Mutations in an antibody Fv modelled against an acyl carrier protein

The target was an acyl carrier protein from an unclassified Sphingomonas: MIARQWLEESTVSILGCDPAKVTDSAELERDLGADSLDFLEIFMTAEDHFKIEIADDELTSVKSFGQAVALIESKVAPE

The starting Fv had the sequence: VH: EVQLVESGGGLVQPGGSLRLSCAASGFSISRRYIHWVRQAPGKGLEWVASIFLWVDDISYADSVKGRFTISADTSKNTAYLQMNSLRAEDTAVYYCARGMFGHRGGGRLFFEYWGQGTLVTVSS VL: DIQMTQSPSSLSASVGDRVTITCRASQSIDNLLAWYQQKPGKAPKLLIYSASTLQSGVPSRFSGSRSGTDFTLTISSLQPEDFATYYCQQGYSAPPTFGQGTKVEIK

In silico complex, binder last:
Amino acid sequence: MIARQWLEESTVSILGCDPAKVTDSAELERDLGADSLDFLEIFMTAEDHFKIEIADDELTSVKSFGQAVALIESKVAPE
Amino acid sequence: EVQLVESGGGLVQPGGSLRLSCAASGFSISRRYIHWVRQAPGKGLEWVASIFLWVDDISYADSVKGRFTISADTSKNTAYLQMNSLRAEDTAVYYCARGMFGHRGGGRLFFEYWGQGTLVTVSS
Amino acid sequence: DIQMTQSPSSLSASVGDRVTITCRASQSIDNLLAWYQQKPGKAPKLLIYSASTLQSGVPSRFSGSRSGTDFTLTISSLQPEDFATYYCQQGYSAPPTFGQGTKVEIK
Repeated sequence: MIARQWLEESTVSILGCDPAKVTDSAELERDLGADSLDFLEIFMTAEDHFKIEIADDELTSVKSFGQAVALIESKVAPE
Repeated sequence: EVQLVESGGGLVQPGGSLRLSCAASGFSISRRYIHWVRQAPGKGLEWVASIFLWVDDISYADSVKGRFTISADTSKNTAYLQMNSLRAEDTAVYYCARGMFGHRGGGRLFFEYWGQGTLVTVSS
Repeated sequence: DIQMTQSPSSLSASVGDRVTITCRASQSIDNLLAWYQQKPGKAPKLLIYSASTLQSGVPSRFSGSRSGTDFTLTISSLQPEDFATYYCQQGYSAPPTFGQGTKVEIK
């Protein structure tokens, strides 16, 4: 299972946005239309799914989808 | 596991003040609505106040507006209820409760987890 | 404020009985109603939210239904641990408001 693919599907589902616009450089708020609660929902849903913890300051530093993927992958991949 | 632990209740004279604490564990209080709900002895339940730090949303029941202040300290993962100008009718067990998450389908006004409660008695 | 009227105020029943508690809202609240169980000296416990959705960990003998502004909590086969006071609560608009409660006693 690829974290990127899951996160893309989750983001599209939560935001109701065009999947084609979910690129690494797309900003969740500016480009995909997420408000503060959408942002929180995306990451809390990912925490539950991947069984990871994301600190508030890590979460608030994320702006783009690519940054979101990188953050989640950094929590899931380590041995 | 999610836990909420209230403290700070006690006996106070009318016109007095108390501050209640709600210590949370198992989640960050910045990521959920935290509510205060009270129950007078032998009576039903009454919502008092809510805070959700993520969006700076604070609200109060009309019965306590101007007298009570809800706040939170994320570094201690604790919410507070400052109660001033206390009246006999404020006598109750005060519960803190966590709201359900779900902004698009509602849910912030349902109380998913509750603490054990702390008793406030306002009497001469 | 939205007023919630519960009935009956109390009832007595035997283990194994089907128990029904009703709650009426003073105006439309869609399906935004919760049911809580409270035992003496304890905090309330959420049983059902959104009229009919069972909270995780709650036994399947509990169910909820809606007809307009009338809501029903049903316990299909009462168990000894189910005697308690039950409250309905609307979550449609602030202030959230509760019914007066229904005390379920075992005969």

The site was largely helical, with hydrophobic L37, L40, M44 and L59 lying among acidic E41, E47, D48 and D56. Antibody residues carry the prefix H: (heavy) or L: (light), and unprefixed residues belong to the target; numbering is sequential along each chain. All structures and binding effects were computed, and none was measured. Each variant was compared with its parent, the best design up to that point.

1. H:F101H replaced a CDR-H3 phenylalanine that lay against L40, E41 and M44. Predicted binding was weaker, and the mutation was discarded. No reliable pose emerged, but the smaller, more polar histidine probably suited the leucine and methionine surface less well.

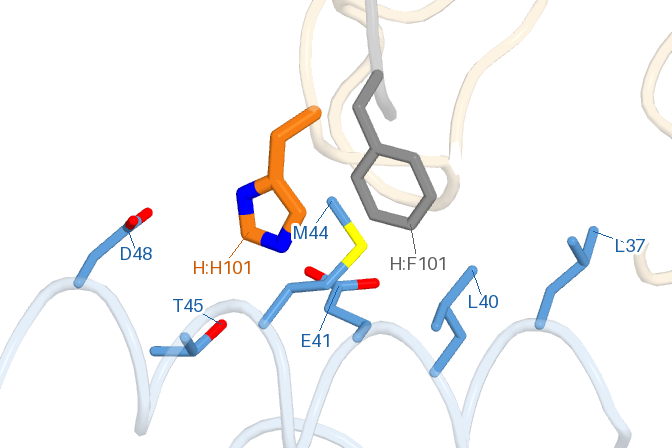
H:F101H is shown near L40, E41 and M44, with the old side chain gray, the new one orange and target residues blue. In every panel, a dashed line is a polar contact in that particular model; the text counts only contacts that most of the models share.

2. H:R31S was combined with H:F101L. Besides the phenylalanine, this removed a CDR-H1 arginine that packed against L40 and M44, formed salt bridges with E47 and D56, and hydrogen-bonded to the I54 backbone. The pair weakened predicted binding and was dropped. The complex could not be modelled confidently; lost coverage of L40 and M44 was a plausible cause, though neither mutation could be singled out.

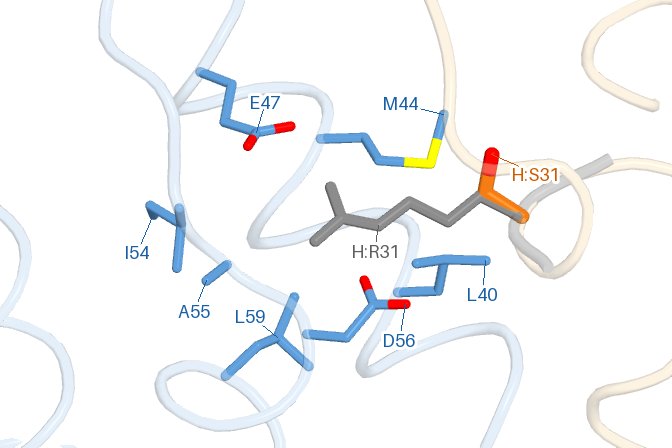
H:R31S is shown near L40, M44, E47 and D56, with the variant superposed on the parent's pose.

3. H:R31W alone exchanged the same arginine, with its packing and salt bridges, for tryptophan. Predicted binding was much weaker, so the starting design remained the parent. The pose was uncertain, but in this background the bulky ring apparently failed to make up for the arginine's interactions.

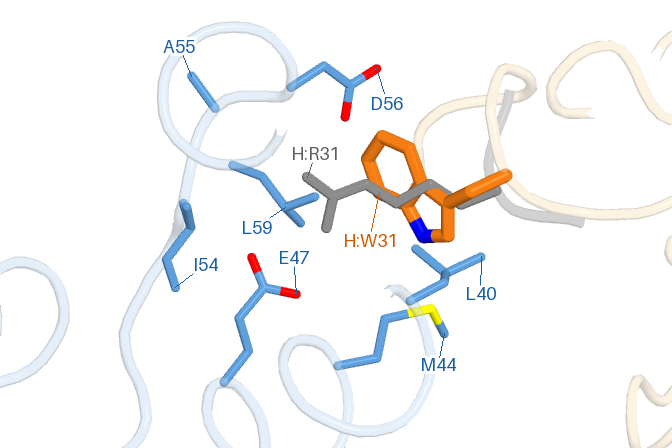
H:R31W is shown near L40, M44, E47 and D56, with the variant superposed on the parent's pose.

4. H:F52L shortened a CDR-H2 side chain that rested on L37 and L40. Predicted binding was stronger, and this variant became the parent. The leucine retained only L40. H:R32 gained packing on M44 and a salt bridge to D48, while H:W54 left S36 and reached T60. The smaller residue may have let the neighbouring loops settle differently.

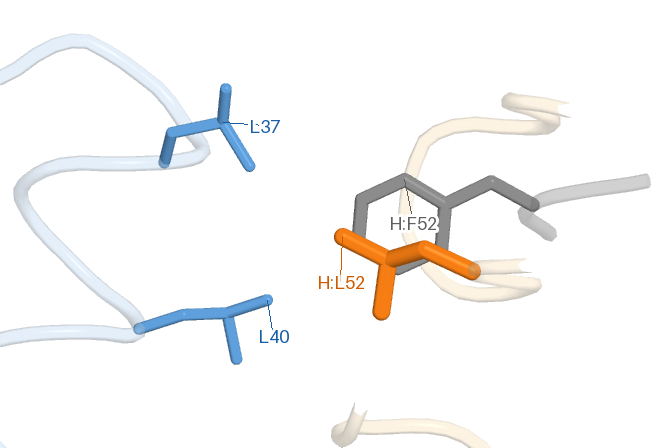
H:F52L is shown beside L37 and L40.

5. H:L52I altered the branching of that leucine on L40. Predicted binding was essentially unchanged, and leucine stayed. Isoleucine also packed against L40, suggesting that either aliphatic shape fitted. A new hydrogen bond from the H:H103 backbone to E41 and a salt bridge between H:R108 and D38 brought no net benefit.

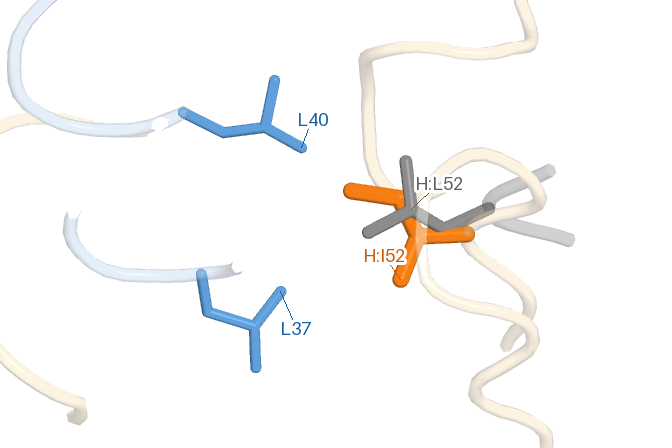
H:L52I is shown beside L37 and L40.

6. H:E112M removed a CDR-H3 negative charge close to the similarly charged D48. The variant matched its parent in predicted binding and was not adopted. Methionine made no lasting target contact, and the repulsion it should have relieved was probably minor.

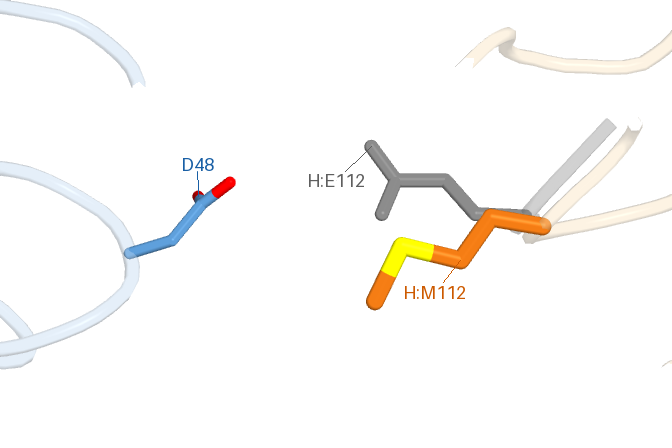
H:E112M is shown with D48.

7. H:F27H and H:R104Y were introduced together. The phenylalanine had no persistent target contact, and the arginine only brushed L15 and G16. Predicted binding stayed about the same, and neither was kept. Neither new side chain engaged the target steadily, consistent with peripheral positions, although the H:H103 backbone bonded to E41.

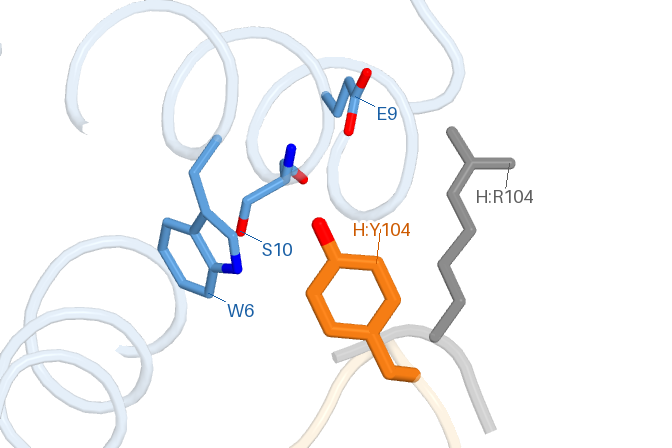
H:R104Y is shown with W6, E9 and S10, with the parent superposed on the new pose.

8. H:Y33T replaced a CDR-H1 tyrosine that grazed L37. There was no appreciable change in predicted binding, and the parent stood. Threonine had no steady contact, so the ring's touch on L37 seemed to contribute little.

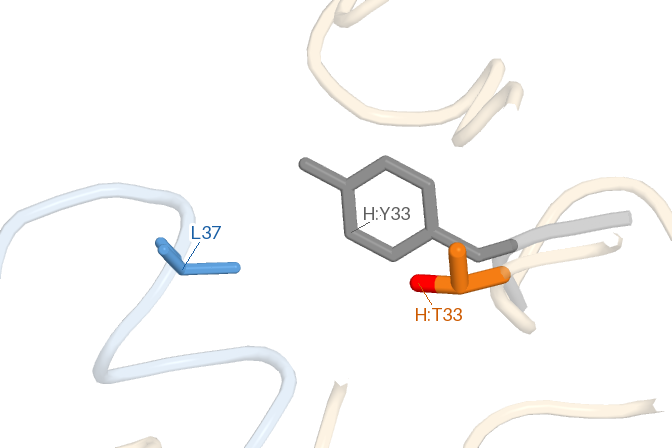
H:Y33T is shown with L37.

9. H:R98W and H:R104Q removed two CDR-H3 arginines, the first paired with D48 and the second skimming L15 and G16. Predicted binding weakened, and both were discarded. No dependable pose was obtained. Since position 104 had tolerated tyrosine, losing the D48 salt bridge or crowding position 98 was the likelier cause, but the pairing left this unproven.

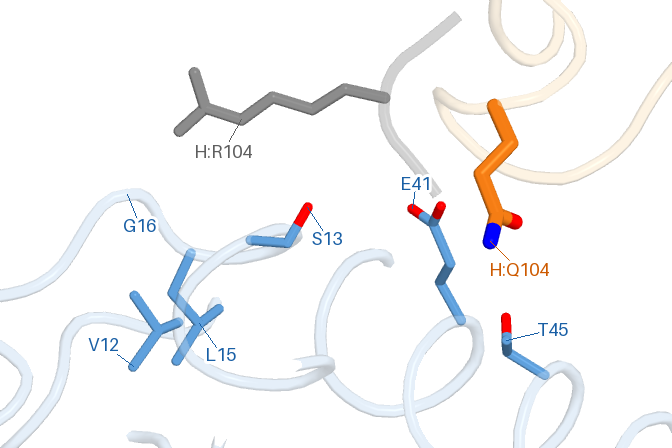
H:R104Q is shown with L15, G16, E41 and T45.

10. H:R31W was revisited, now with H:R104N and in a parent carrying H:L52. H:R31 still contacted L40, M44, E47, I54 and D56, while H:R104 lay at the edge of L15 and G16. Predicted binding was stronger, and both mutations were carried forward. Tryptophan spread over L40, M44, D56, L59 and T60, and asparagine lightly touched E41. The H:H103 backbone bonded to E41, whereas H:W54 lost L59 and H:R108 lost L37. The contrast with variant 3 suggested that the ring's fit depended on its background, though the roles of H:L52 and H:N104 could not be separated.

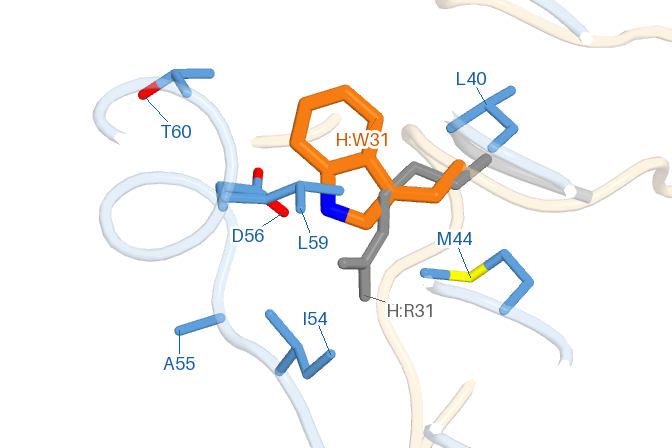
H:R31W is shown with L40, M44, D56, L59 and T60.

11. H:G26R and H:N104E changed residues in glancing contact with E53 and E41, respectively. Predicted binding remained similar, and the pair was set aside. Both contacts stayed marginal, and H:R32 lost a hydrogen bond to the M44 backbone. The new charges were perhaps too exposed to matter, or their effects cancelled.

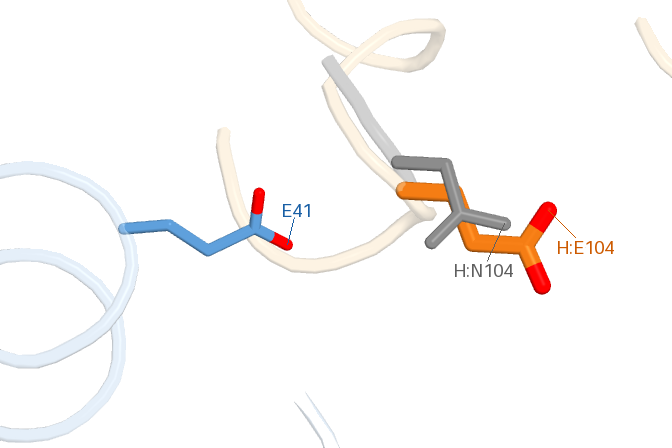
H:N104E is shown with E41.

12. H:Y33I again replaced the tyrosine bordering L37. Predicted binding held level, so tyrosine was retained. Like threonine, isoleucine made no sustained contact, again implying a minor role for this position. H:R108 gained L37 packing and an E41 salt bridge, while the H:H103 bond to E41 disappeared.

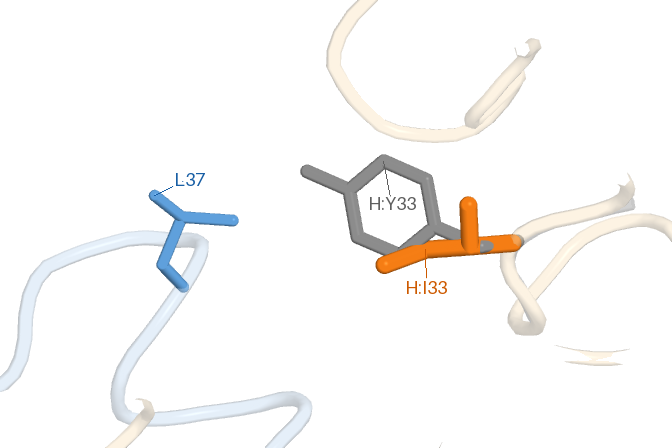
H:Y33I is shown with L37.

13. H:S28G removed a CDR-H1 hydroxyl that hydrogen-bonded to D56. The result was weaker predicted binding, and serine was kept. Glycine only grazed E53, and the H:G102 backbone lost its bond to E41. The missing bonds, or greater loop flexibility, may have been responsible.

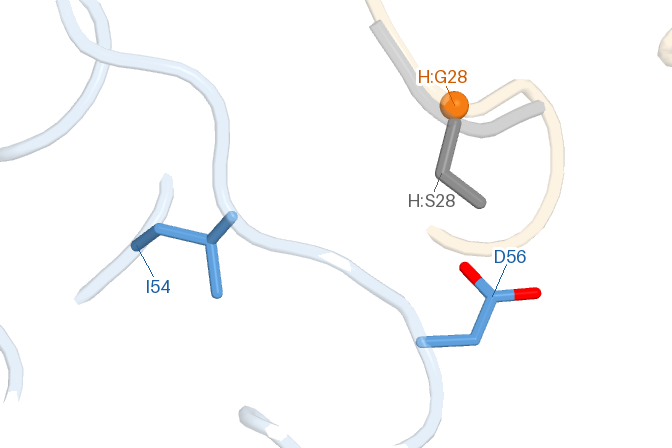
H:S28G is shown with I54 and D56.

14. H:G26Y added a ring where glycine had just reached E53. Predicted binding hardly moved, and the parent was unchanged. Tyrosine touched E53 just as lightly, presumably finding little surface to cover, and a new hydrogen bond between H:W31 and D56 gave no evident advantage.

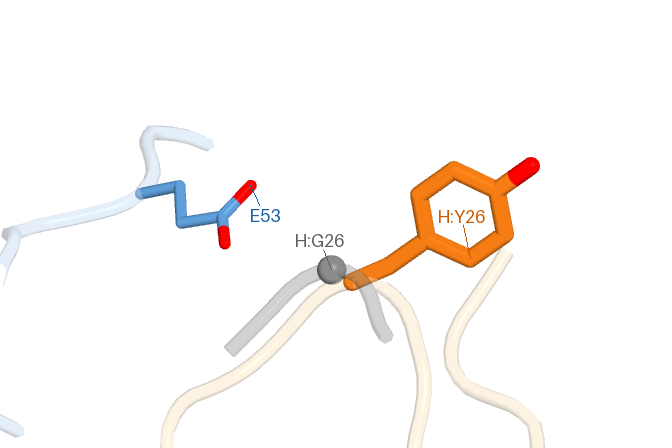
H:G26Y is shown with E53.

15. H:W31L shrank the side chain spanning L40, M44, D56, L59 and T60. Predicted binding was much stronger, and the variant became the parent. Leucine kept all these contacts except T60. H:W54 now packed against D56 and L59, and H:V55 against S36. The compact side chain probably covered the hydrophobic patch while leaving room for H:W54. The H:S28 bond to D56 was lost, so it was not indispensable in this arrangement.

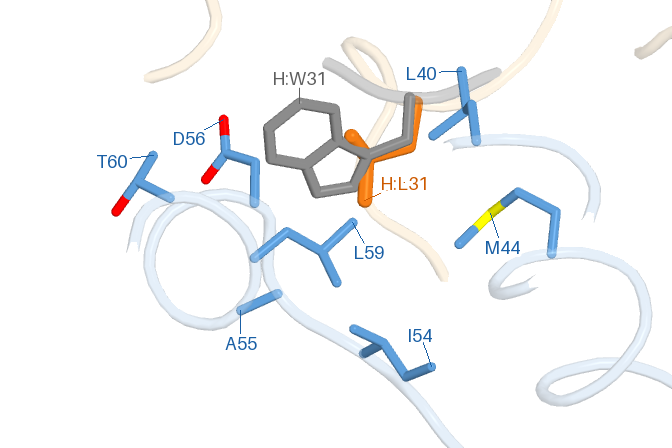
H:W31L is shown with L40, M44, D56, L59 and T60.

Variant 15 was the best overall. It differed from the start by H:R31L, H:F52L and H:R104N, and had a confidently modelled interface and much stronger predicted binding.

Its sequence was: VH: EVQLVESGGGLVQPGGSLRLSCAASGFSISLRYIHWVRQAPGKGLEWVASILLWVDDISYADSVKGRFTISADTSKNTAYLQMNSLRAEDTAVYYCARGMFGHNGGGRLFFEYWGQGTLVTVSS VL: DIQMTQSPSSLSASVGDRVTITCRASQSIDNLLAWYQQKPGKAPKLLIYSASTLQSGVPSRFSGSRSGTDFTLTISSLQPEDFATYYCQQGYSAPPTFGQGTKVEIK

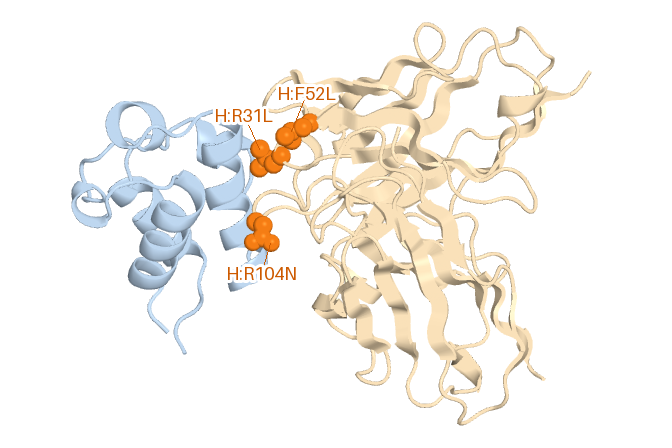
The final complex is shown with the target pale blue, the binder pale orange and side chains differing from the start as orange spheres.

The predictions favored a heavy-chain surface that covered L40, M44 and L59 with well-fitted hydrophobic side chains. Leucine suited H:31, leucine or isoleucine suited H:52, and H:F101 and H:W54 supplied aromatic packing, with H:V55 on S36 and L37. Polar partners met the acidic rim: H:R32 at E47 and D48, H:R98 at D48, H:S30 at D56 and the H:G102 backbone at E41. Positions H:26, H:33 and H:112 appeared permissive, as did H:27 and H:104, which were tested only in combination. The predictions argued against histidine at H:101, glycine at H:28 and, less certainly, tryptophan at H:98. They also discouraged excess bulk at H:31 and H:52, where leucine outperformed the aromatic residues tried.